Biochemist: The target is a bacterial NIF system FeS cluster assembly NifU C-terminal domain-containing protein: MKPVMSEKAQLVAEDVAPEDREIADQIKDLLETRVRPAVAGDGGDIIFRGFRDGVVTLKMQGSCAGCPSSTATLKHGIENLLKHYIPEVQSVTQAA

The starting nanobody, numbered sequentially along its chain, is: QVQLVESGGGLVQVGGSLRLSCVVSGSVSPKMIVGWYRQAPGKRREMVADIDFRGLTMYAGSVKGRFTISRDNAKKTSYLQMNNVKPEDTGVYYCRLWFLSDYWGQGTQVTVSS

The two are predicted to dock like this:
């Protein structure tokens, strides 16, 4: 396990087409306001990695990354949340 | 074992007010989002408002400024205060507890009369 909460999310290159930047910003805002606080209390984090062709790519870290069933449940919850608010989102996938 | 029970629905005149309640029984994560949704006849179920564990709220544009969502964690209850109601607010109102799991109440009818 990586014990260090880091600012890497701010430094990681994002896979987003220029024409989709506004949509990606909406995605990141929802992740920042509704998801990251919910997982931080359990020692987890998520990092936005990209948005392309309706697919949001996330990296899950800390407690969020270690258990496939917990990770799958969180991914599904995030997918439902994003699709609920952002019609352009089709699915969420986890980065390796 | 998780149940959501709405109450407070009924008939209300245009411009009036009504408060809906949703009581949660059973054990659920405190991290869940509480939401209120509605379905008018012939329309899809739509989001009205939701509130997360920190109290951060979101509202549909059609109700912003008129409706207020709140929660009382000690009573495991959420509220939807509906002010200045319009005929368009008529429908069945459902509470939802969602994010990591997904639970719905059975709904309560709200009818706005002119």
């Amino acid at each position: 396990m990586k014990p260090v909460m880091s600012e890497k999310a701010q430094l990681v290159a994002e896979d987003v087409a220029p024409e989709d930047r506004e949509i990606a910003d909406q995605i990141k805002d929802l992740l920042e306001t509704r998801v990251r606080p919910a997982v931080a209390g359990d020692g987890g984090d998520i990092i936005f990695r990209g948005f392309r062709d309706g697919v949001v790519t996330l990296k899950m870290q800390g407690s969020c990354a270690g258990c496939p069933s917990s990770t799958a449940t969180l991914k599904h919850g995030i997918e439902n949340l994003l699709k609920h608010y952002i019609p352009e989102v089709q699915s969420v996938t986890q980065a390796a | 074992q998780v149940q959501l029970v709405e109450s407070g629905g009924g008939l209300v005149q245009v411009g009036g007010s009504l408060r809906l309640s949703c009581v949660v029984s059973g054990s659920v994560s405190p991290k869940m989002i509480v939401g209120w949704y509605r379905q008018a006849p012939g329309k899809r179920r739509e989001m009205v408002a939701d509130i997360d564990f920190r109290g951060l709220t979101m509202y549909a544009g059609s109700v912003k400024g008129r409706f207020t969502i709140s929660r009382d964690n000690a009573k495991k209850t959420s509220y939807l205060q509906m002010n200045n109601v319009k005929p368009e607010d008529t429908g069945v109102y459902y509470c939802r507890l969602w994010f990591l799991s997904d639970y719905w109440g059975q709904g309560t009818q709200v009818t706005v009369s002119s």

Structural biologist: All the structures and binding effects we discuss are computed, and none is measured.

Biochemist: The first candidate is D52S, in the nanobody's CDR2. D52 lies against target R34 and forms a salt bridge with it. What happens?

Structural biologist: It ranks far lower than the starting design, our template, and has no reliable pose. Serine is shorter and uncharged, so losing the salt bridge is the likely cause.

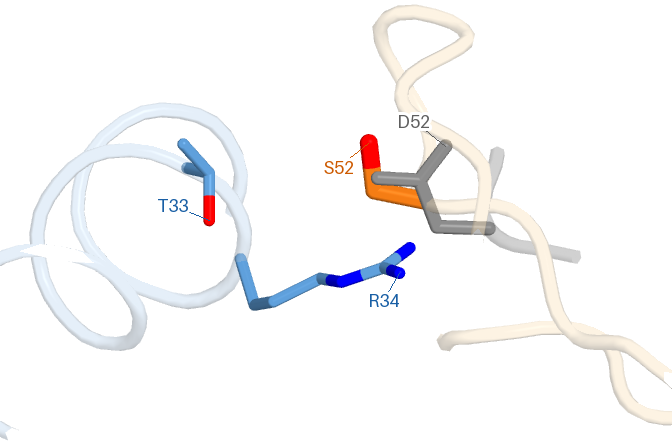
D52S beside target T33 and R34, with the old side chain gray, the new one orange and target residues blue. In every panel, a dashed line is a polar contact in that particular model; the text follows the consensus of the predictions, so the two can differ.

Biochemist: What about W98Y in CDR3? W98 rests on target L81, H84 and Y85.

Structural biologist: That is predicted to bind worse, and its placement is uncertain. Tyrosine is still aromatic, but its single ring probably covers this helical patch less well than the broad indole.

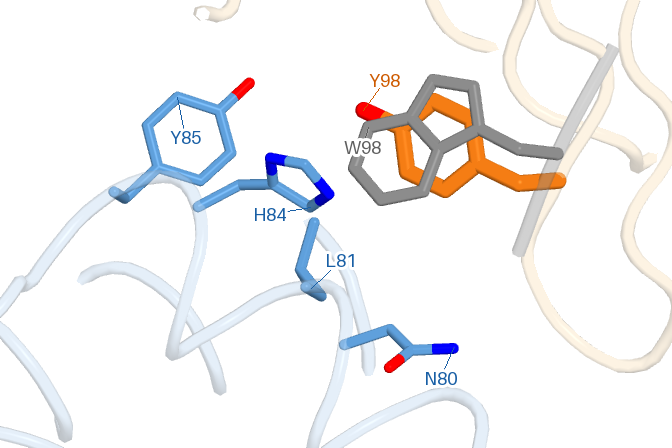
W98Y with target N80, L81, H84 and Y85.

Biochemist: D50, in CDR2, makes a salt bridge to target R34 and a hydrogen bond to target Y85. How does D50W fare?

Structural biologist: It is predicted to be strongly deleterious, with no convincing pose. Tryptophan cannot stand in for a carboxylate serving two polar partners, and it may crowd the site too.

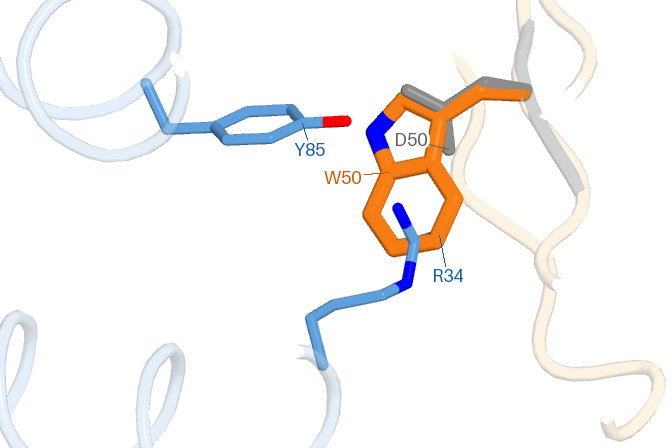
D50W laid onto the earlier design's pose, with target R34 and Y85.

Biochemist: And D50F, putting a smaller ring beside the same arginine and tyrosine?

Structural biologist: It also ranks far lower, and its position on the target is unresolved. A ring can stack on arginine, but that apparently does not replace the charge and hydrogen bond.

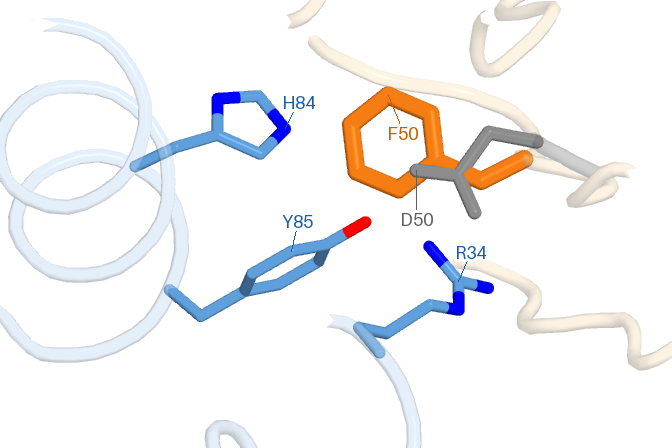
D50F laid onto the earlier design's pose, with target R34, H84 and Y85.

Biochemist: Next is M32L/F99W. M32, in CDR1, has no steady contact with the target, while F99, in CDR3, nestles against target V35, G77, I78 and L81.

Structural biologist: The pair is predicted to bind much better and becomes the template. W99 keeps those contacts and adds target A38 and L74, while L32 still has no lasting partner. The larger ring plausibly fills this hydrophobic site more fully, though I cannot separate its effect from that of M32L.

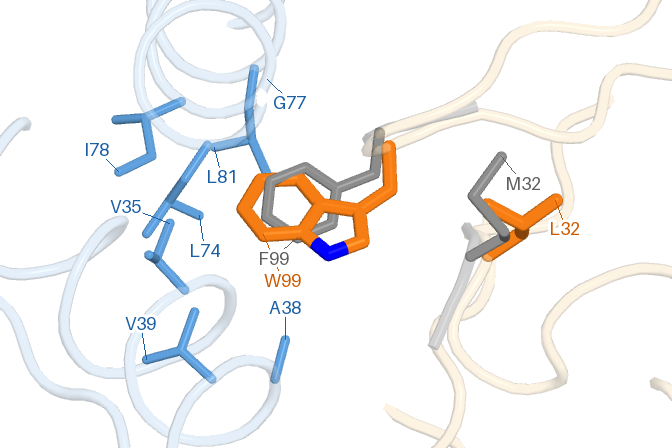
M32L/F99W with target V35, A38, V39, L74, G77, I78 and L81.

Biochemist: On that template, what does D50M do in place of the aspartate's bonds to target R34 and Y85?

Structural biologist: It is computed to be highly unfavorable, and no clear binding mode emerges. Even a flexible, slimmer side chain fares poorly, which points to the missing carboxylate more than to bulk alone.

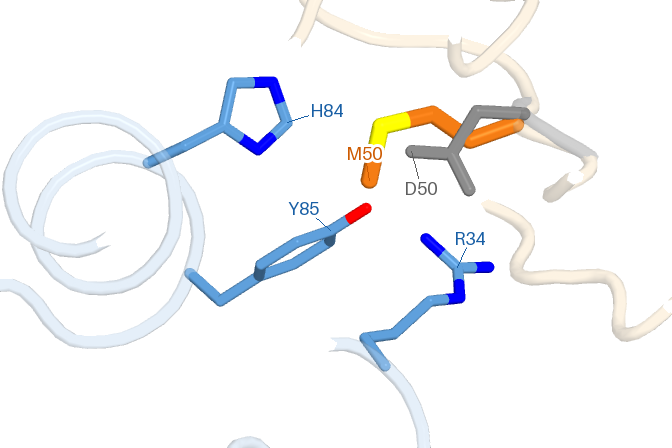
D50M laid onto the earlier design's pose, with target R34, H84 and Y85.

Biochemist: How about D52V, at the other aspartate paired with target R34?

Structural biologist: Predicted binding is much worse, without a dependable pose. Valine is close to aspartate in size but, like serine, has no charge. The arginine seems to need both acidic partners.

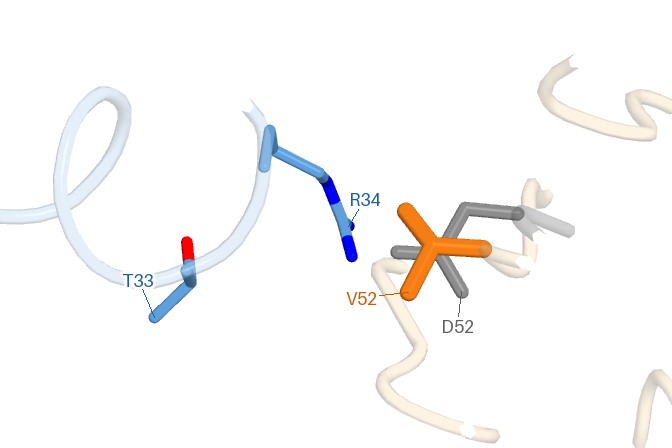
D52V with target T33 and R34.

Biochemist: F53S/L56I changes two CDR2 residues. F53 sits on target P37 and A38. L56 touches target T33 and R34, and its backbone hydrogen-bonds to R34.

Structural biologist: This candidate ranks far below the template and cannot be placed with confidence. Serine gives up the ring's nonpolar surface, while isoleucine's branching near the backbone might disturb that hydrogen bond. Either or both could be responsible.

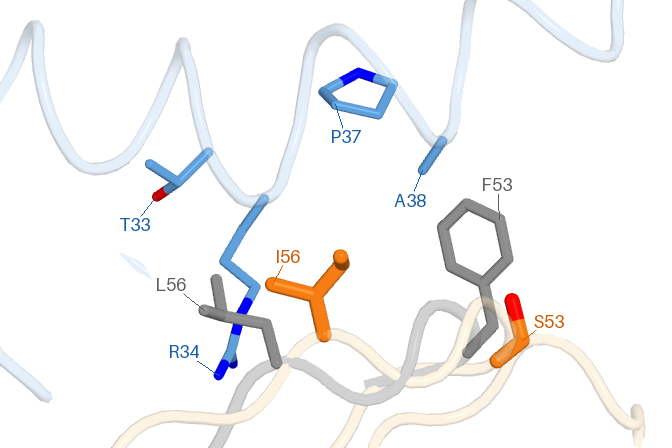
F53S/L56I with target T33, R34, P37 and A38.

Biochemist: In CDR3, L100 leans on target T73 and L74. What comes of L100N?

Structural biologist: It is predicted to be deleterious. N100 still touches T73 but loses L74, presumably because a polar amide is a poor partner for a leucine.

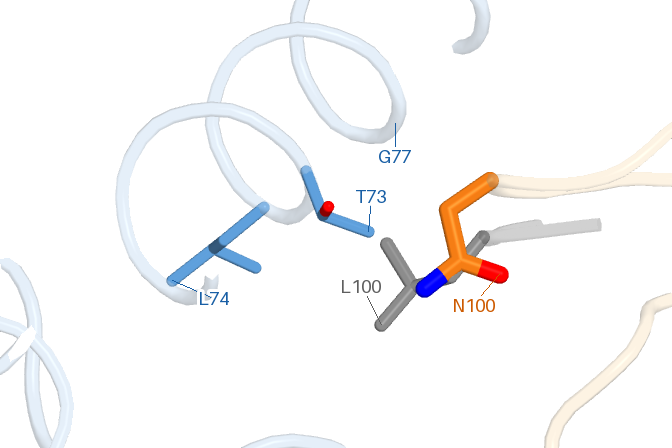
L100N with target T73, L74 and G77.

Biochemist: K31, in CDR1, hydrogen-bonds to the backbone of target A38 and forms a salt bridge with target D42. What about K31V?

Structural biologist: It is computed to be very unfavorable. V31 only grazes A38, and both polar interactions are gone. Valine has neither lysine's reach nor its amino group, which likely explains the drop.

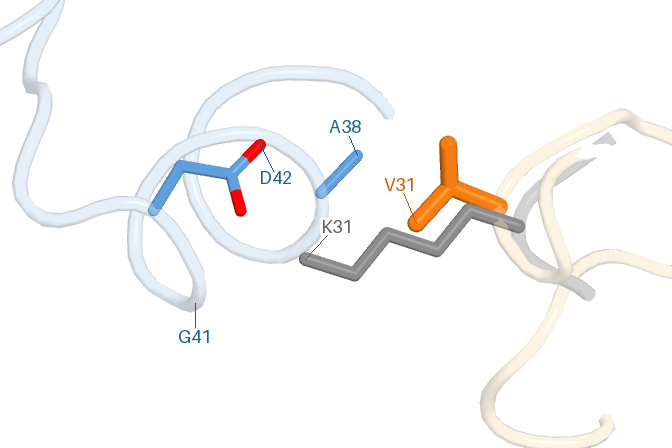
K31V with target A38, G41 and D42.

Biochemist: Then R54Q, in CDR2. In this template, R54 just lies against target P37.

Structural biologist: That is predicted to be beneficial, and it joins M32L/F99W in the template. Q54 keeps the P37 contact and hydrogen-bonds to the backbone of target T33, as R54 does in the starting design. The neutral amide may make that bond more readily, and it removes a positive charge from the neighborhood of target R34.

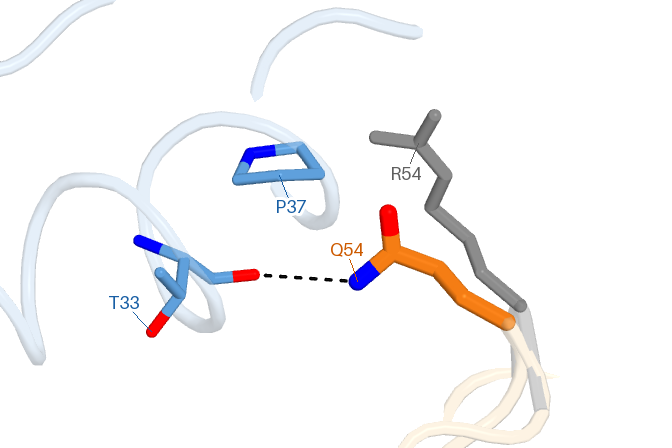
R54Q with target T33 and P37.

Biochemist: K31 now touches target A38 and hydrogen-bonds to its backbone, without a steady salt bridge to D42. How does K31Y compare?

Structural biologist: It ranks lower. Y31 keeps the packing against A38 but loses the hydrogen bond. Together with valine, that suggests lysine's polar tip matters beyond simple contact.

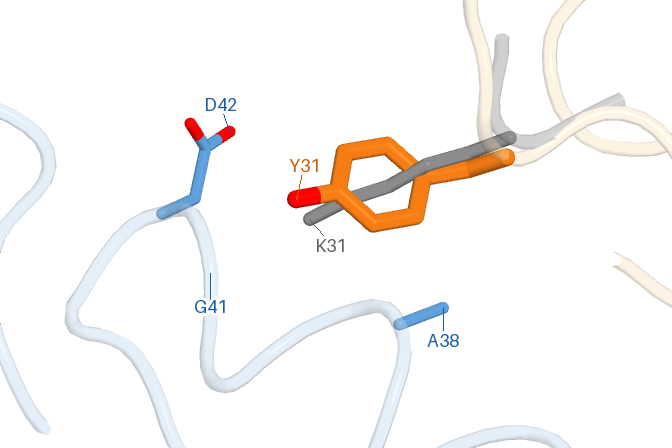
K31Y with target A38, G41 and D42.

Biochemist: What does F53T do by itself, where the ring covers target P37 and A38?

Structural biologist: It is predicted to bind far worse, with no settled pose. Aromatic rings pack well on proline, and a small, polar threonine probably leaves that surface uncovered.

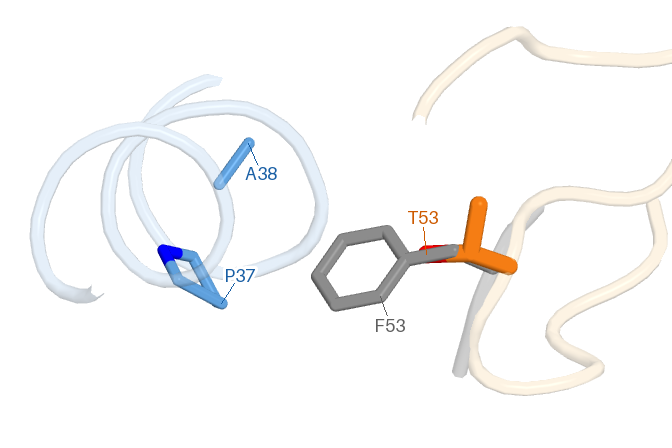
F53T with target P37 and A38.

Biochemist: And L100Y, replacing the leucine that meets target T73 and L74?

Structural biologist: The predicted effect is strongly deleterious. Y100 keeps only T73. Its neighbor W99 gains a hydrogen bond to the backbone of target G77 but loses contact with target I78. As with asparagine, the L74 contact goes, and here the bulky ring may also shift W99 in its site.

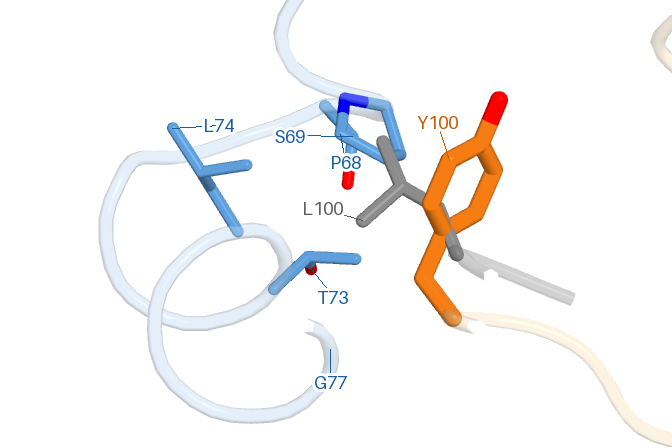
L100Y with target P68, S69, T73, L74 and G77.

Biochemist: Consider F53I/L56I. F53 covers target P37 and A38, and the L56 backbone bonds to target R34.

Structural biologist: The combination ranks much lower, and its docking is doubtful. Hydrophobicity at position 53 may not be enough without a flat ring, but L56I could also contribute.

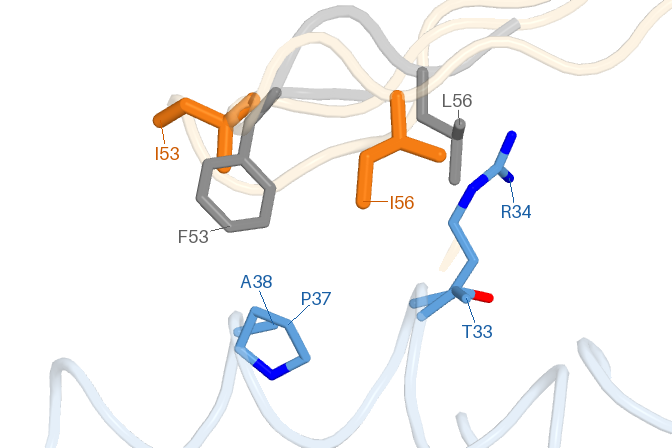
F53I/L56I with target T33, R34, P37 and A38.

Biochemist: F53Y/R96K adds a hydroxyl to the ring on target P37 and A38, and changes a CDR3 arginine that only brushes target H84.

Structural biologist: Although both edits are conservative, the pair is computed to be highly unfavorable and has no trustworthy pose. The contacts do not explain this, and I cannot assign it to either edit.

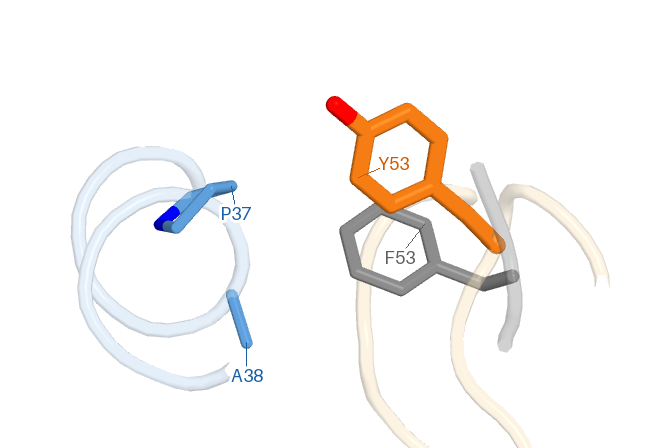
F53Y with target P37 and A38.

Biochemist: What about D50V/L56V? D50 bonds to target R34 and Y85, and L56 reaches R34 through its backbone.

Structural biologist: It is predicted to bind much worse, and the arrangement of the complex is unclear. Losing the carboxylate could be enough, given the other edits at position 50, so this says little about L56V.

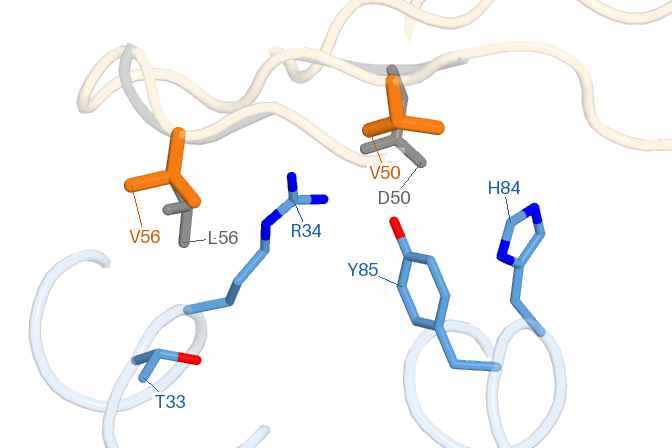
D50V/L56V laid onto the earlier design's pose, with target T33, R34, H84 and Y85.

Biochemist: How does W98L do in place of the indole spanning target L81, H84 and Y85?

Structural biologist: It ranks far lower, with no credible pose. Both leucine and tyrosine fall short of tryptophan here, so the patch appears to favor a wide aromatic face.

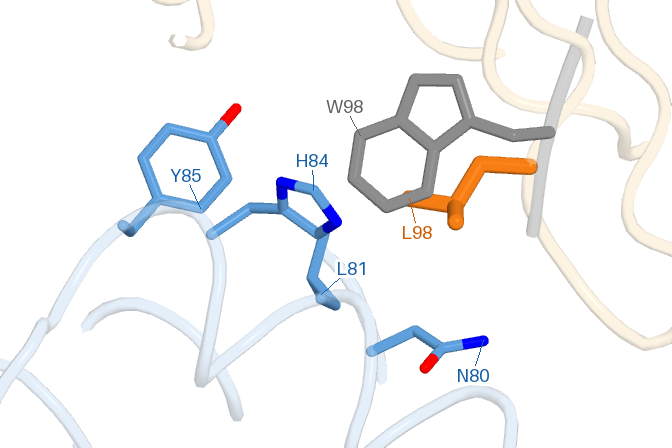
W98L with target N80, L81, H84 and Y85.

Biochemist: And K31Y/F53L? Both original residues touch target A38, with K31 bonding to its backbone and F53 also covering target P37.

Structural biologist: Together they are predicted to be severely deleterious, and the pose is undetermined. K31Y alone costs less on the same template, so F53L seems to add to the loss, perhaps by taking the ring off the proline.

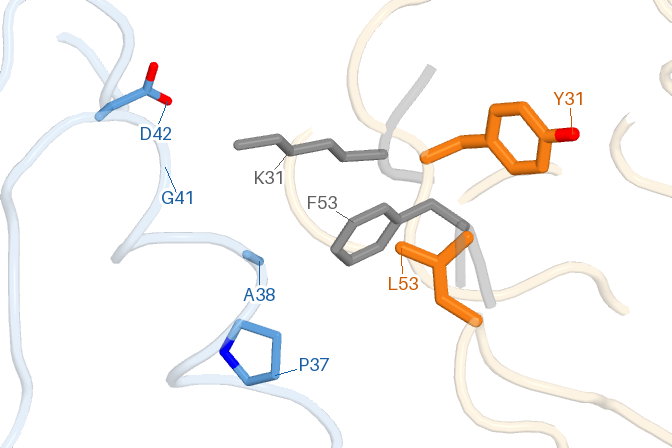
K31Y/F53L with target P37, A38, G41 and D42.

Biochemist: Which design comes out best overall?

Structural biologist: The template carrying M32L/R54Q/F99W, which ranks far higher than the starting design and has a confidently predicted interface. Its sequence is: QVQLVESGGGLVQVGGSLRLSCVVSGSVSPKLIVGWYRQAPGKRREMVADIDFQGLTMYAGSVKGRFTISRDNAKKTSYLQMNNVKPEDTGVYYCRLWWLSDYWGQGTQVTVSS

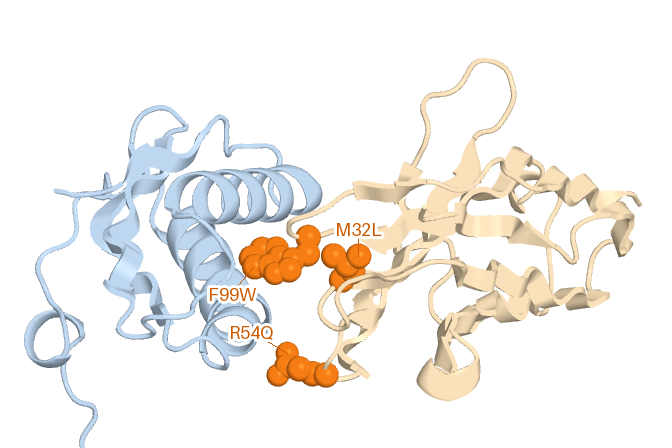
The whole final complex, with the target pale blue, the binder pale orange and side chains that differ from the start as orange spheres.

Biochemist: So what does this target want from a binder?

Structural biologist: The predictions favor acidic partners for target R34 and broad aromatic surfaces against the target's helices. On the nanobody, D50 and D52 both pair with R34, and D50 also bonds to target Y85. W98 spans target L81, H84 and Y85, and F53 covers target P37 and A38. W99, favored in combination with L32, fills the hydrophobic site between target V35, A38, L74, G77, I78 and L81.

Around that core, they favor leucine at 100 to reach target L74, and hydrogen-bond donors for the target backbone: K31 for A38 and Q54 for T33. The nanobody's Y37 and M47 meet target H84, and its M58 meets target R34 and Y85, but these positions are untested. L56 never changes alone, so its side-chain preference remains open.

The predictions argue against neutralizing either aspartate, shrinking the rings at 53 or 98, replacing K31 with valine or tyrosine, and putting a polar or bulky residue at 100.